# Shaping a minibinder against a DUF1488 family protein

Let's begin with a tryptophan. It sits on a strand of our target, a DUF1488 family protein from Derxia, with a second tryptophan two residues away and charged side chains and loops around them. Facing it is a helical minibinder of 75 residues. Every complex we will see is a model, and every binding outcome is a prediction drawn from such models, with nothing measured.

Here is the target: MERSGPLHEHWLWLRLRDASGKRVTYLIERETLIALEGAEFSDLDQAYERHTDRIETAARQRFDAAGHGDAIVLTLDDLDGIG

And here is the starting binder: SFRERVRKIVVEVIREIYRKKGKGNVDLRDRKIIYEIFELSLNRLKKEGYEITRENMIIMFGLFGEVIDEFKEEQ

Predicted structure:
Amino acid sequence: MERSGPLHEHWLWLRLRDASGKRVTYLIERETLIALEGAEFSDLDQAYERHTDRIETAARQRFDAAGHGDAIVLTLDDLDGIG
Amino acid sequence: SFRERVRKIVVEVIREIYRKKGKGNVDLRDRKIIYEIFELSLNRLKKEGYEITRENMIIMFGLFGEVIDEFKEEQ
């Protein structure tokens, strides 16, 4: 999976390539990552780096649900189900 | 529609940045460049009166990625 995309204060924005080579946009709200990390939270990029495997696994479980042009929002439930 | 307007605005912003900076100076893999394009696009949507709801942000992010990829393929 390949990560790329802009920084945003409220959303972690990820473009991950699926097995077919299609890039799918995944979003994680700042509040979801704060809930996941608690006091350890510092910023979106560091939260992603600490939880890369968890996030990518959740994204893979959701990638077949992607609509045309729509981003997939990963929730705390998506992430907690991994860990 | 909002989706068509988002796509059109993102295209316009990228072309304006190409014109201002020179196409060879715009790296669409550079986070600073991508952030600039996104913020300019979002500000234009706001100025056109679109409500920046959670749903519209989700749509915006998805379409933004698609348009960026289209320009990357042309490079």

Our tryptophan is the target's Trp13, and its neighbor is Trp11. The binder's third helix lies across them, while its second meets the target's N-terminal loop. Each variant makes two replacements in the best design so far, so we can seldom credit either one alone.

## Ile59Thr and Phe61Lys

With Ile59Thr and Phe61Lys, both in the third helix, predicted binding is reduced. Phe61 rests against the target's His8, Trp11, Trp13 and Leu27, and its backbone hydrogen-bonds to Trp13. Lysine picks up the target's Leu7 but lets go of His8 and Trp13, probably because a thin, charged chain is a poor substitute for a ring. Thr59 only brushes the target's Asp70.

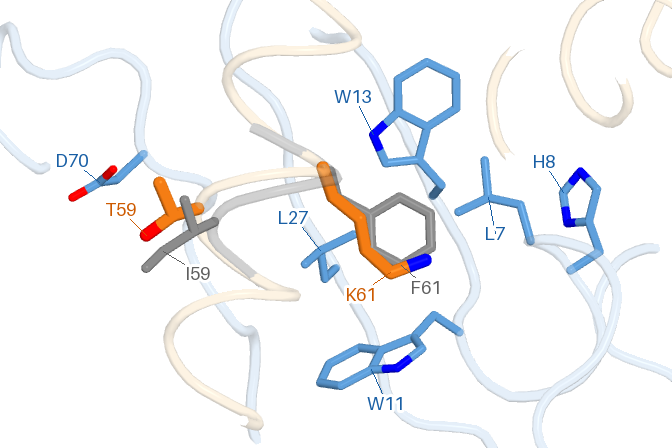
Phe61Lys and Ile59Thr near the target's Trp11, Trp13, Leu27 and Asp70, with old side chains gray, new ones orange and target residues blue. These views use one predicted model apiece and draw its polar contacts as dashes; the text follows the consensus of the predictions, so the two can differ.

## Arg3Gln and Arg54Val

Arg3Gln and Arg54Val give a lower predicted affinity. In the first helix, the binder's Arg3 forms a salt bridge with the target's Asp70; in the third, Arg54 pairs with the target's Glu29 and leans on Trp11. Neutral side chains cannot make those bridges, but the variant has no reliable modeled placement, so we cannot inspect its contacts.

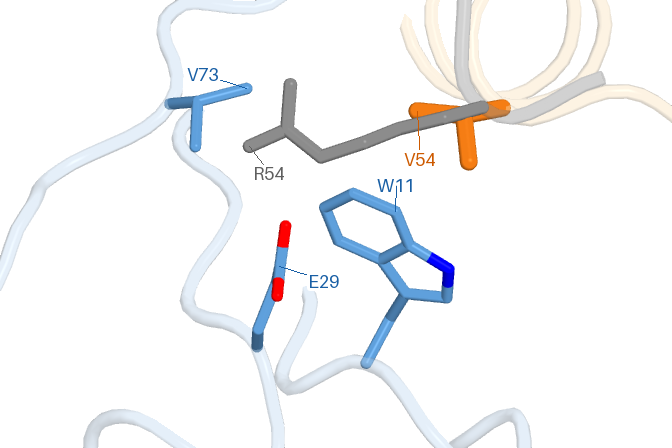
Arg54Val with the target's Trp11, Glu29 and Val73.

## Lys21Arg and Glu66Asp

Next come Lys21Arg and Glu66Asp, and predicted binding is essentially unchanged. Position 21, in the first helix, makes no lasting contact either way. In the third, Asp66 trades glutamate's hydrogen bond to the backbone of the target's Gly69 for a salt bridge with its Arg15, apparently an even exchange. We keep the starting design.

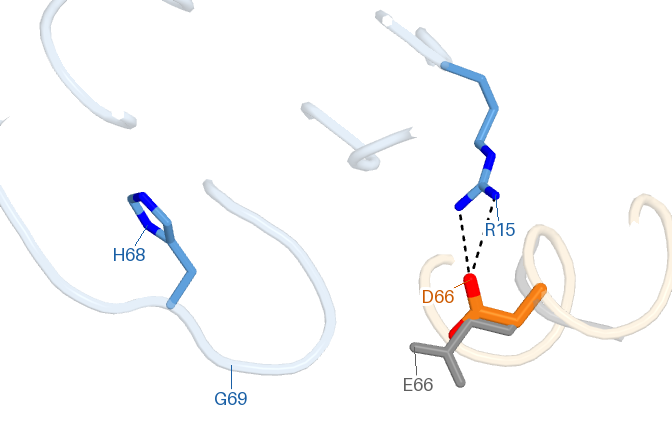
Glu66Asp beside the target's Arg15, His68 and Gly69.

## Phe61Tyr and Leu63Ile

Phe61Tyr and Leu63Ile leave predicted affinity about where it was. Tyrosine keeps both target tryptophans, Leu27 and the hydrogen bond to Trp13, touching Leu7 in place of His8. A similar ring seems to do a similar job. Ile63 adds a backbone-to-backbone hydrogen bond with the target's Gly69, but neither replacement is kept.

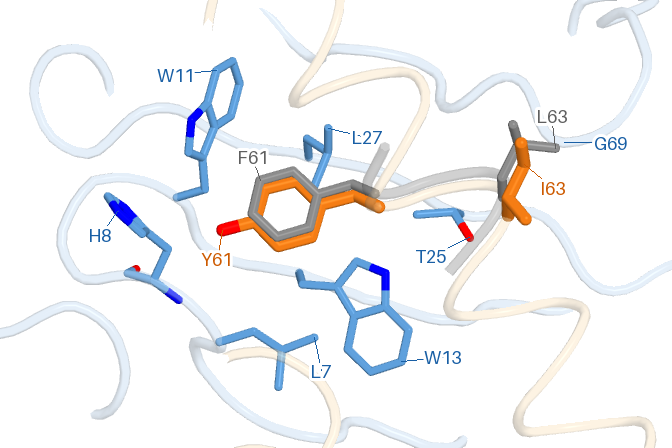
Phe61Tyr and Leu63Ile among the target's Leu7, Trp11, Trp13, Leu27 and Gly69.

## Arg54His and Phe61His

When we make Arg54His and Phe61His, predicted binding is reduced. His54 still touches the target's Trp11, but its link to Glu29 is now a hydrogen bond instead of a salt bridge. His61 holds the target's Trp13 and Leu27 while losing His8 and Trp11. Its smaller, more polar ring may cover this patch less well.

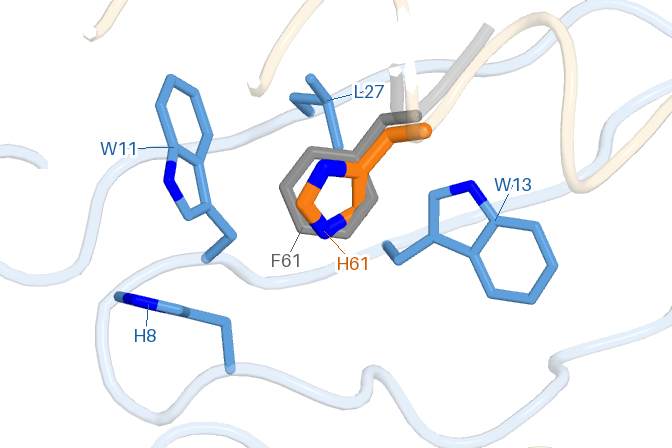
Phe61His with the target's His8, Trp11, Trp13 and Leu27.

## Ile58Tyr and Gly62His

Ile58Tyr and Gly62His, a helical turn apart, lower predicted affinity. Tyr58 gains a hydrogen bond to the target's Glu29 but loses Ala71. His62 presses on the target's Gly69 and Asp70, which glycine approaches lightly or not at all. Meanwhile the binder's Arg54 leaves Trp11, and Glu66 loses its hydrogen bond. The added bulk may keep the helix from settling.

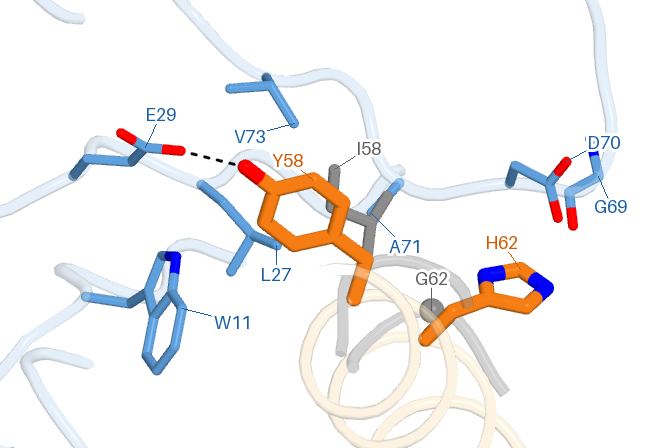
Ile58Tyr and Gly62His facing the target's Trp11, Glu29, Gly69, Asp70 and Ala71.

## Arg3Lys and Glu66Tyr

For Arg3Lys and Glu66Tyr, predicted binding is effectively unchanged. Lys3 drops the salt bridge with the target's Asp70, and Tyr66 lies against the target's Gly69 instead of hydrogen-bonding to it. Neither polar contact looks essential, which casts suspicion on position 54 in the earlier Arg3Gln and Arg54Val variant. The starting design stays.

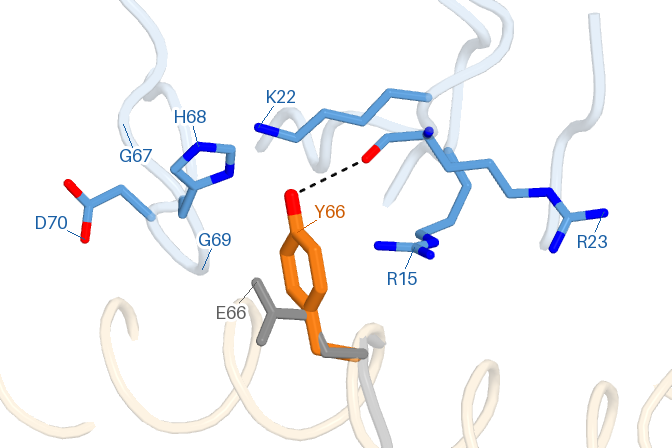
Glu66Tyr near the target's Arg15, Arg23 and Gly69.

## Arg54Phe and Gly62Ile

Combine Arg54Phe with Gly62Ile, and predicted affinity is much lower. No dependable arrangement of the complex emerges, so we have only chemistry to go on. Phenylalanine cannot balance the charge of the target's Glu29, and isoleucine puts a branched side chain where glycine sits close to the target's Thr25 and Ala71.

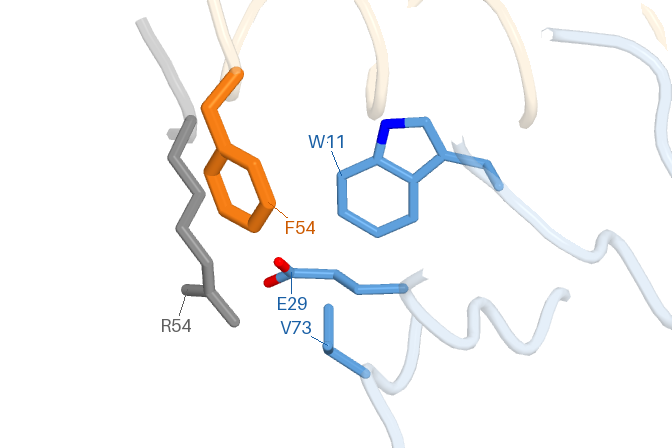
Arg54Phe with the target's Trp11, Glu29 and Val73.

## Tyr35Lys and Lys46Val

With Tyr35Lys and Lys46Val, both in the second helix, predicted binding is improved. Tyr35 rests on the target's Leu7, which lysine only grazes, and position 46 has no stable contact before or after. These contacts do not explain the gain.

Elsewhere, the binder's Arg3, Ile58 and Leu63 engage the target's His68, Ala71 and Gly69, respectively, while some packing on its His8, Trp13 and Leu27 is lost. Perhaps the binder settles toward the loop around Gly69. We carry both replacements forward in the best design so far.

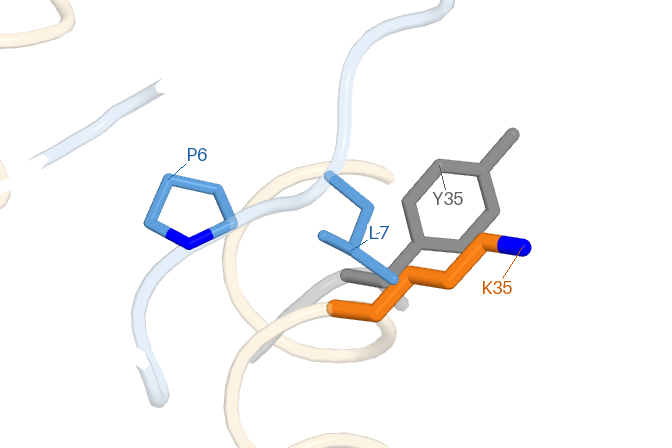
Tyr35Lys next to the target's Pro6 and Leu7.

## Arg7Tyr and Lys35Asn

Arg7Tyr and Lys35Asn sharply reduce predicted binding. In the first helix, Tyr7 gives up a faint contact with the target's His68. Asn35 actually does more than lysine, touching the target's Pro6 and Leu7 and hydrogen-bonding to the Leu7 backbone. But the recently gained contacts with the target's His68, Gly69 and Ala71 disappear, suggesting that a local gain comes at a cost elsewhere.

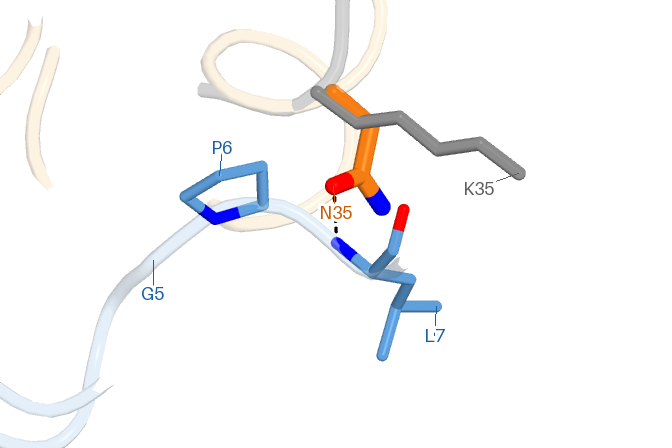
Lys35Asn beside the target's Gly5, Pro6 and Leu7.

## Phe38Glu and Lys72Arg

After Phe38Glu and Lys72Arg, predicted affinity is far lower, and the binder's placement is uncertain. Lys72, in the third helix, forms a salt bridge with the target's Glu2, which arginine could in principle preserve. Phe38, in the second, has no consistent target contact here, so a charge in its place may instead disturb the binder's own packing.

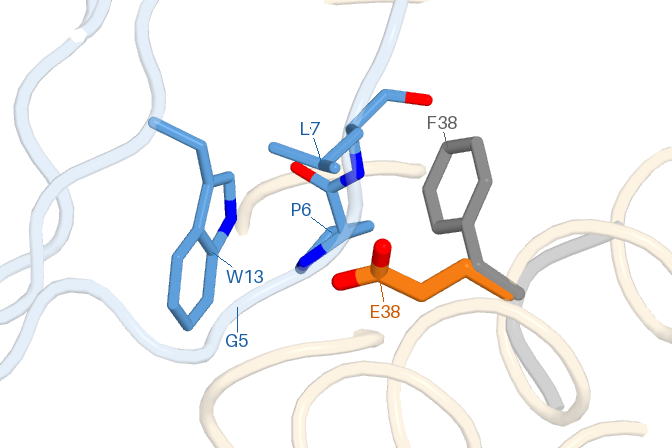
Phe38Glu near the target's Pro6, Leu7 and Trp13, with the variant laid onto the earlier design's pose.

## Lys35Ile and Asp69Arg

Now take Lys35Ile and Asp69Arg: predicted binding is greatly reduced. The binder's Asp69, in the third helix, forms salt bridges with the target's Arg15 and Arg23. Arginine there would likely be repelled, and it makes no lasting contact. The binder adopts a different orientation, with Ile35 on the target's Val73, away from Leu7.

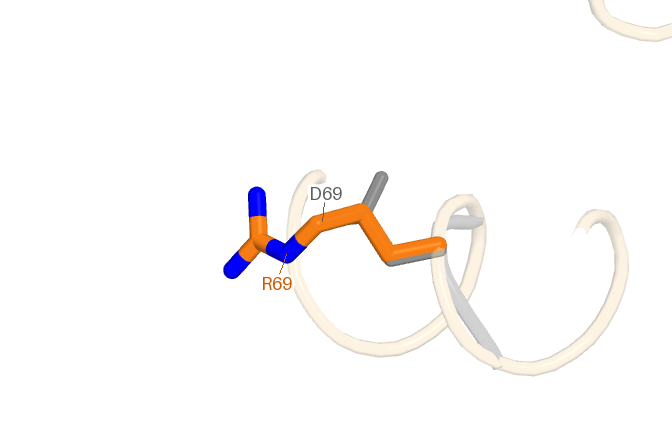
Asp69Arg with the old binder laid onto the new pose, where no target residue is close enough to draw.

## Phe38Val and Phe61His

Phe38Val together with Phe61His makes predicted affinity much lower. Val38 just skims the target's Leu7 and His8. His61 again loses the target's Trp11, the binder shifts, and its Leu63 comes off the target's Gly69. Shrinking both rings plausibly leaves too little nonpolar surface to hold the helices in place.

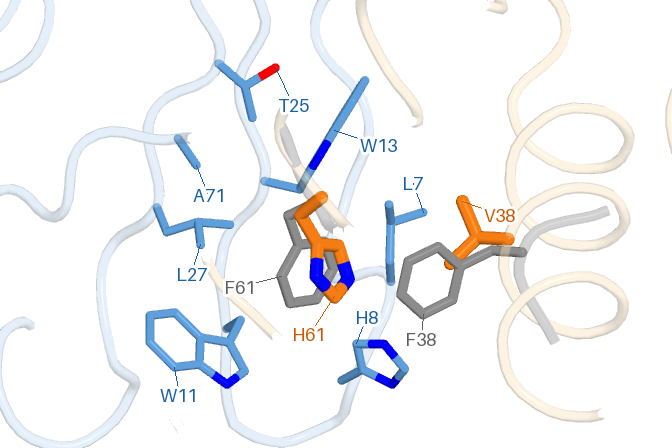
Phe61His and Phe38Val with the target's Leu7, His8, Trp11, Trp13 and Leu27.

## Ile58Lys and Asp69Glu

With Ile58Lys and Asp69Glu, predicted binding is strongly reduced, and the modeled complex is too uncertain to read. Ile58 nestles against the target's Trp11, Ala71 and Val73, a nonpolar setting where a charge is probably costly. Glu69 keeps its negative charge, though its extra length could also matter.

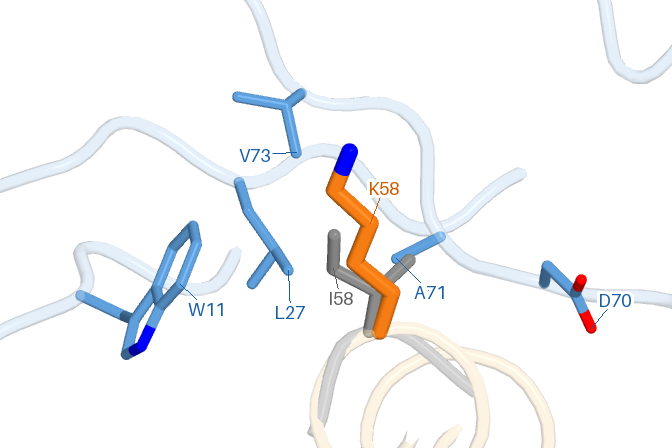
Ile58Lys near the target's Trp11, Ala71 and Val73, with the variant laid onto the earlier design's pose.

## Ile34Leu and Glu66Lys

Ile34Leu and Glu66Lys yield a lower predicted affinity. In the second helix, Ile34 sits against the target's Ser4, whereas leucine makes only glancing contacts. Lys66 rests on the target's Gly69 but brings positive charge toward its Arg15, which may be unfavorable. The binder's Arg3 contact with His68 and Ile58 hydrogen bond with Ala71 also go.

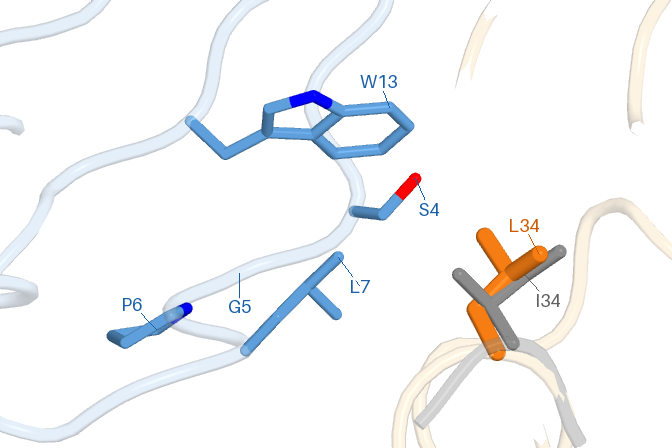
Ile34Leu alongside the target's Ser4, Leu7 and Trp13.

## Arg54Pro and Phe61Leu

For Arg54Pro and Phe61Leu, predicted binding is reduced. Leucine, though it has no ring, keeps both target tryptophans and Leu27 and reaches Pro6 and Leu7. Pro54 loses the target's Trp11 and Glu29 and may strain the helix, making it the likelier cause, although this variant cannot separate the two.

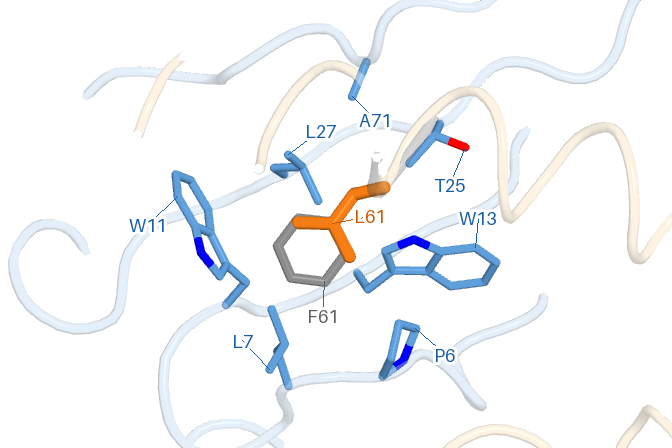
Phe61Leu among the target's Pro6, Leu7, Trp11, Trp13 and Leu27.

## Ile34Glu and Asp69Thr

Ile34Glu and Asp69Thr leave predicted affinity far lower. Glu34 swaps packing on the target's Ser4 for a hydrogen bond to it. Thr69 is neutral and stays only loosely near the target's Arg15 and Arg23. Losing those salt bridges seems to matter, even with the binder otherwise largely in place.

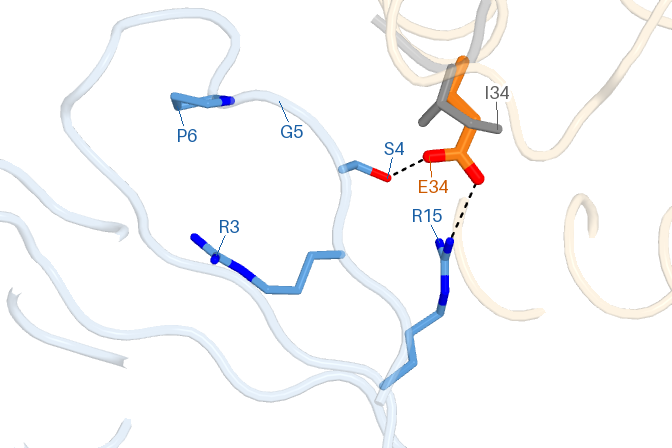
Ile34Glu near the target's Arg3, Ser4 and Arg15.

## Arg29Val and Gly62Ala

Make Arg29Val and Gly62Ala, and predicted binding is markedly reduced. Position 29, in a binder loop, loses just a slight contact with the target's Glu2. Ala62 adds a methyl group against the target's Asp70, and the binder's Arg3, Ile58 and Leu63 lose contacts with His68, Ala71 and Gly69. Even this small side chain may wedge the surfaces apart.

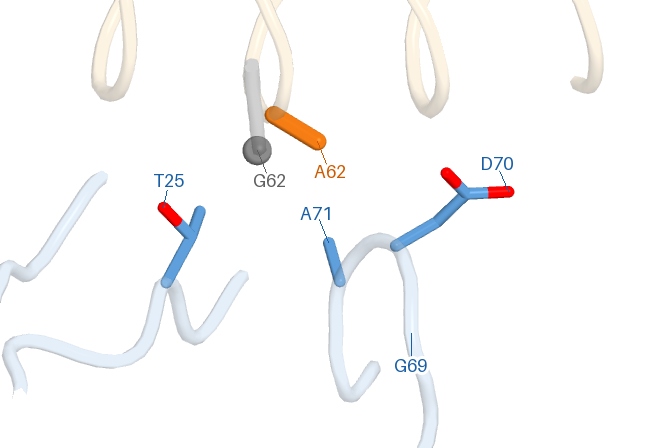
Gly62Ala facing the target's Thr25, Gly69, Asp70 and Ala71.

## Arg31Tyr and Leu63Gln

Arg31Tyr and Leu63Gln give a higher predicted affinity. In the second helix, the binder's Arg31 forms a salt bridge with the target's Asp45 but sits near the like charge of the target's Arg3. Tyrosine sheds both interactions and lies along the target's Ser4 and Gly5.

Where Leu63 simply rests on the target's Gly69, glutamine hydrogen-bonds to its Asp70 and the backbone of His68. The binder's Glu66 also gains a salt bridge with Arg15, and Phe64 returns to Trp13. Less repulsion and a better polar match could both contribute, and we keep both replacements.

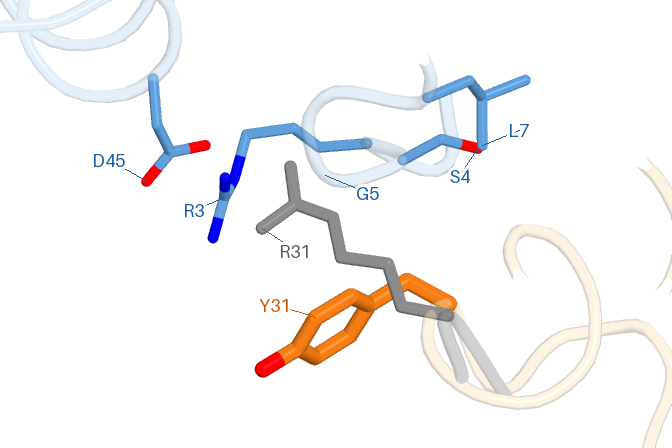
Arg31Tyr with the target's Arg3, Ser4, Gly5 and Asp45.

## What this target asks of a binder

The best design overall carries Arg31Tyr, Tyr35Lys, Lys46Val and Leu63Gln. Its interface is modeled with confidence, and its predicted binding is greatly improved over the start.

Here is its sequence: SFRERVRKIVVEVIREIYRKKGKGNVDLRDYKIIKEIFELSLNRLVKEGYEITRENMIIMFGQFGEVIDEFKEEQ

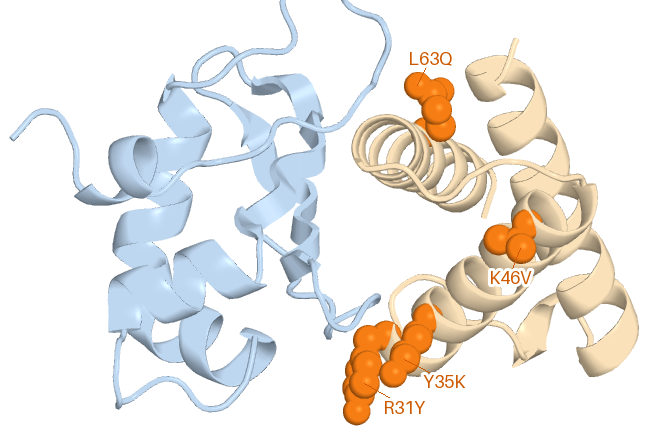
The whole final complex, with the target pale blue, the binder pale orange and side chains that differ from the start as orange spheres.

So what do the predictions favor, remembering that replacements always come in pairs? At the center, they favor a large aromatic side chain at binder position 61, phenylalanine or tyrosine, against the target's tryptophans and Leu27. Nearby they favor a compact nonpolar Ile58 against the target's Ala71 and Val73, and glycine at 62, apparently to let the helix come close.

Around that center, they favor matched charges: the binder's Arg54 for the target's Glu29, and its Asp69 for the target's Arg15 and Arg23. The best design also offers Gln63 as a hydrogen-bonding partner for the target's His68 and Asp70, and lays Tyr31, Ile34 and Phe38 along the N-terminal loop. Binder positions 3 and 66 look more forgiving.

The predictions argue against charge at binder positions 38, 58 and 61, any added bulk at 62, and giving up the charges at 54 and 69. They also counsel against judging a replacement by its new contacts alone, since what the rest of the interface loses can matter more.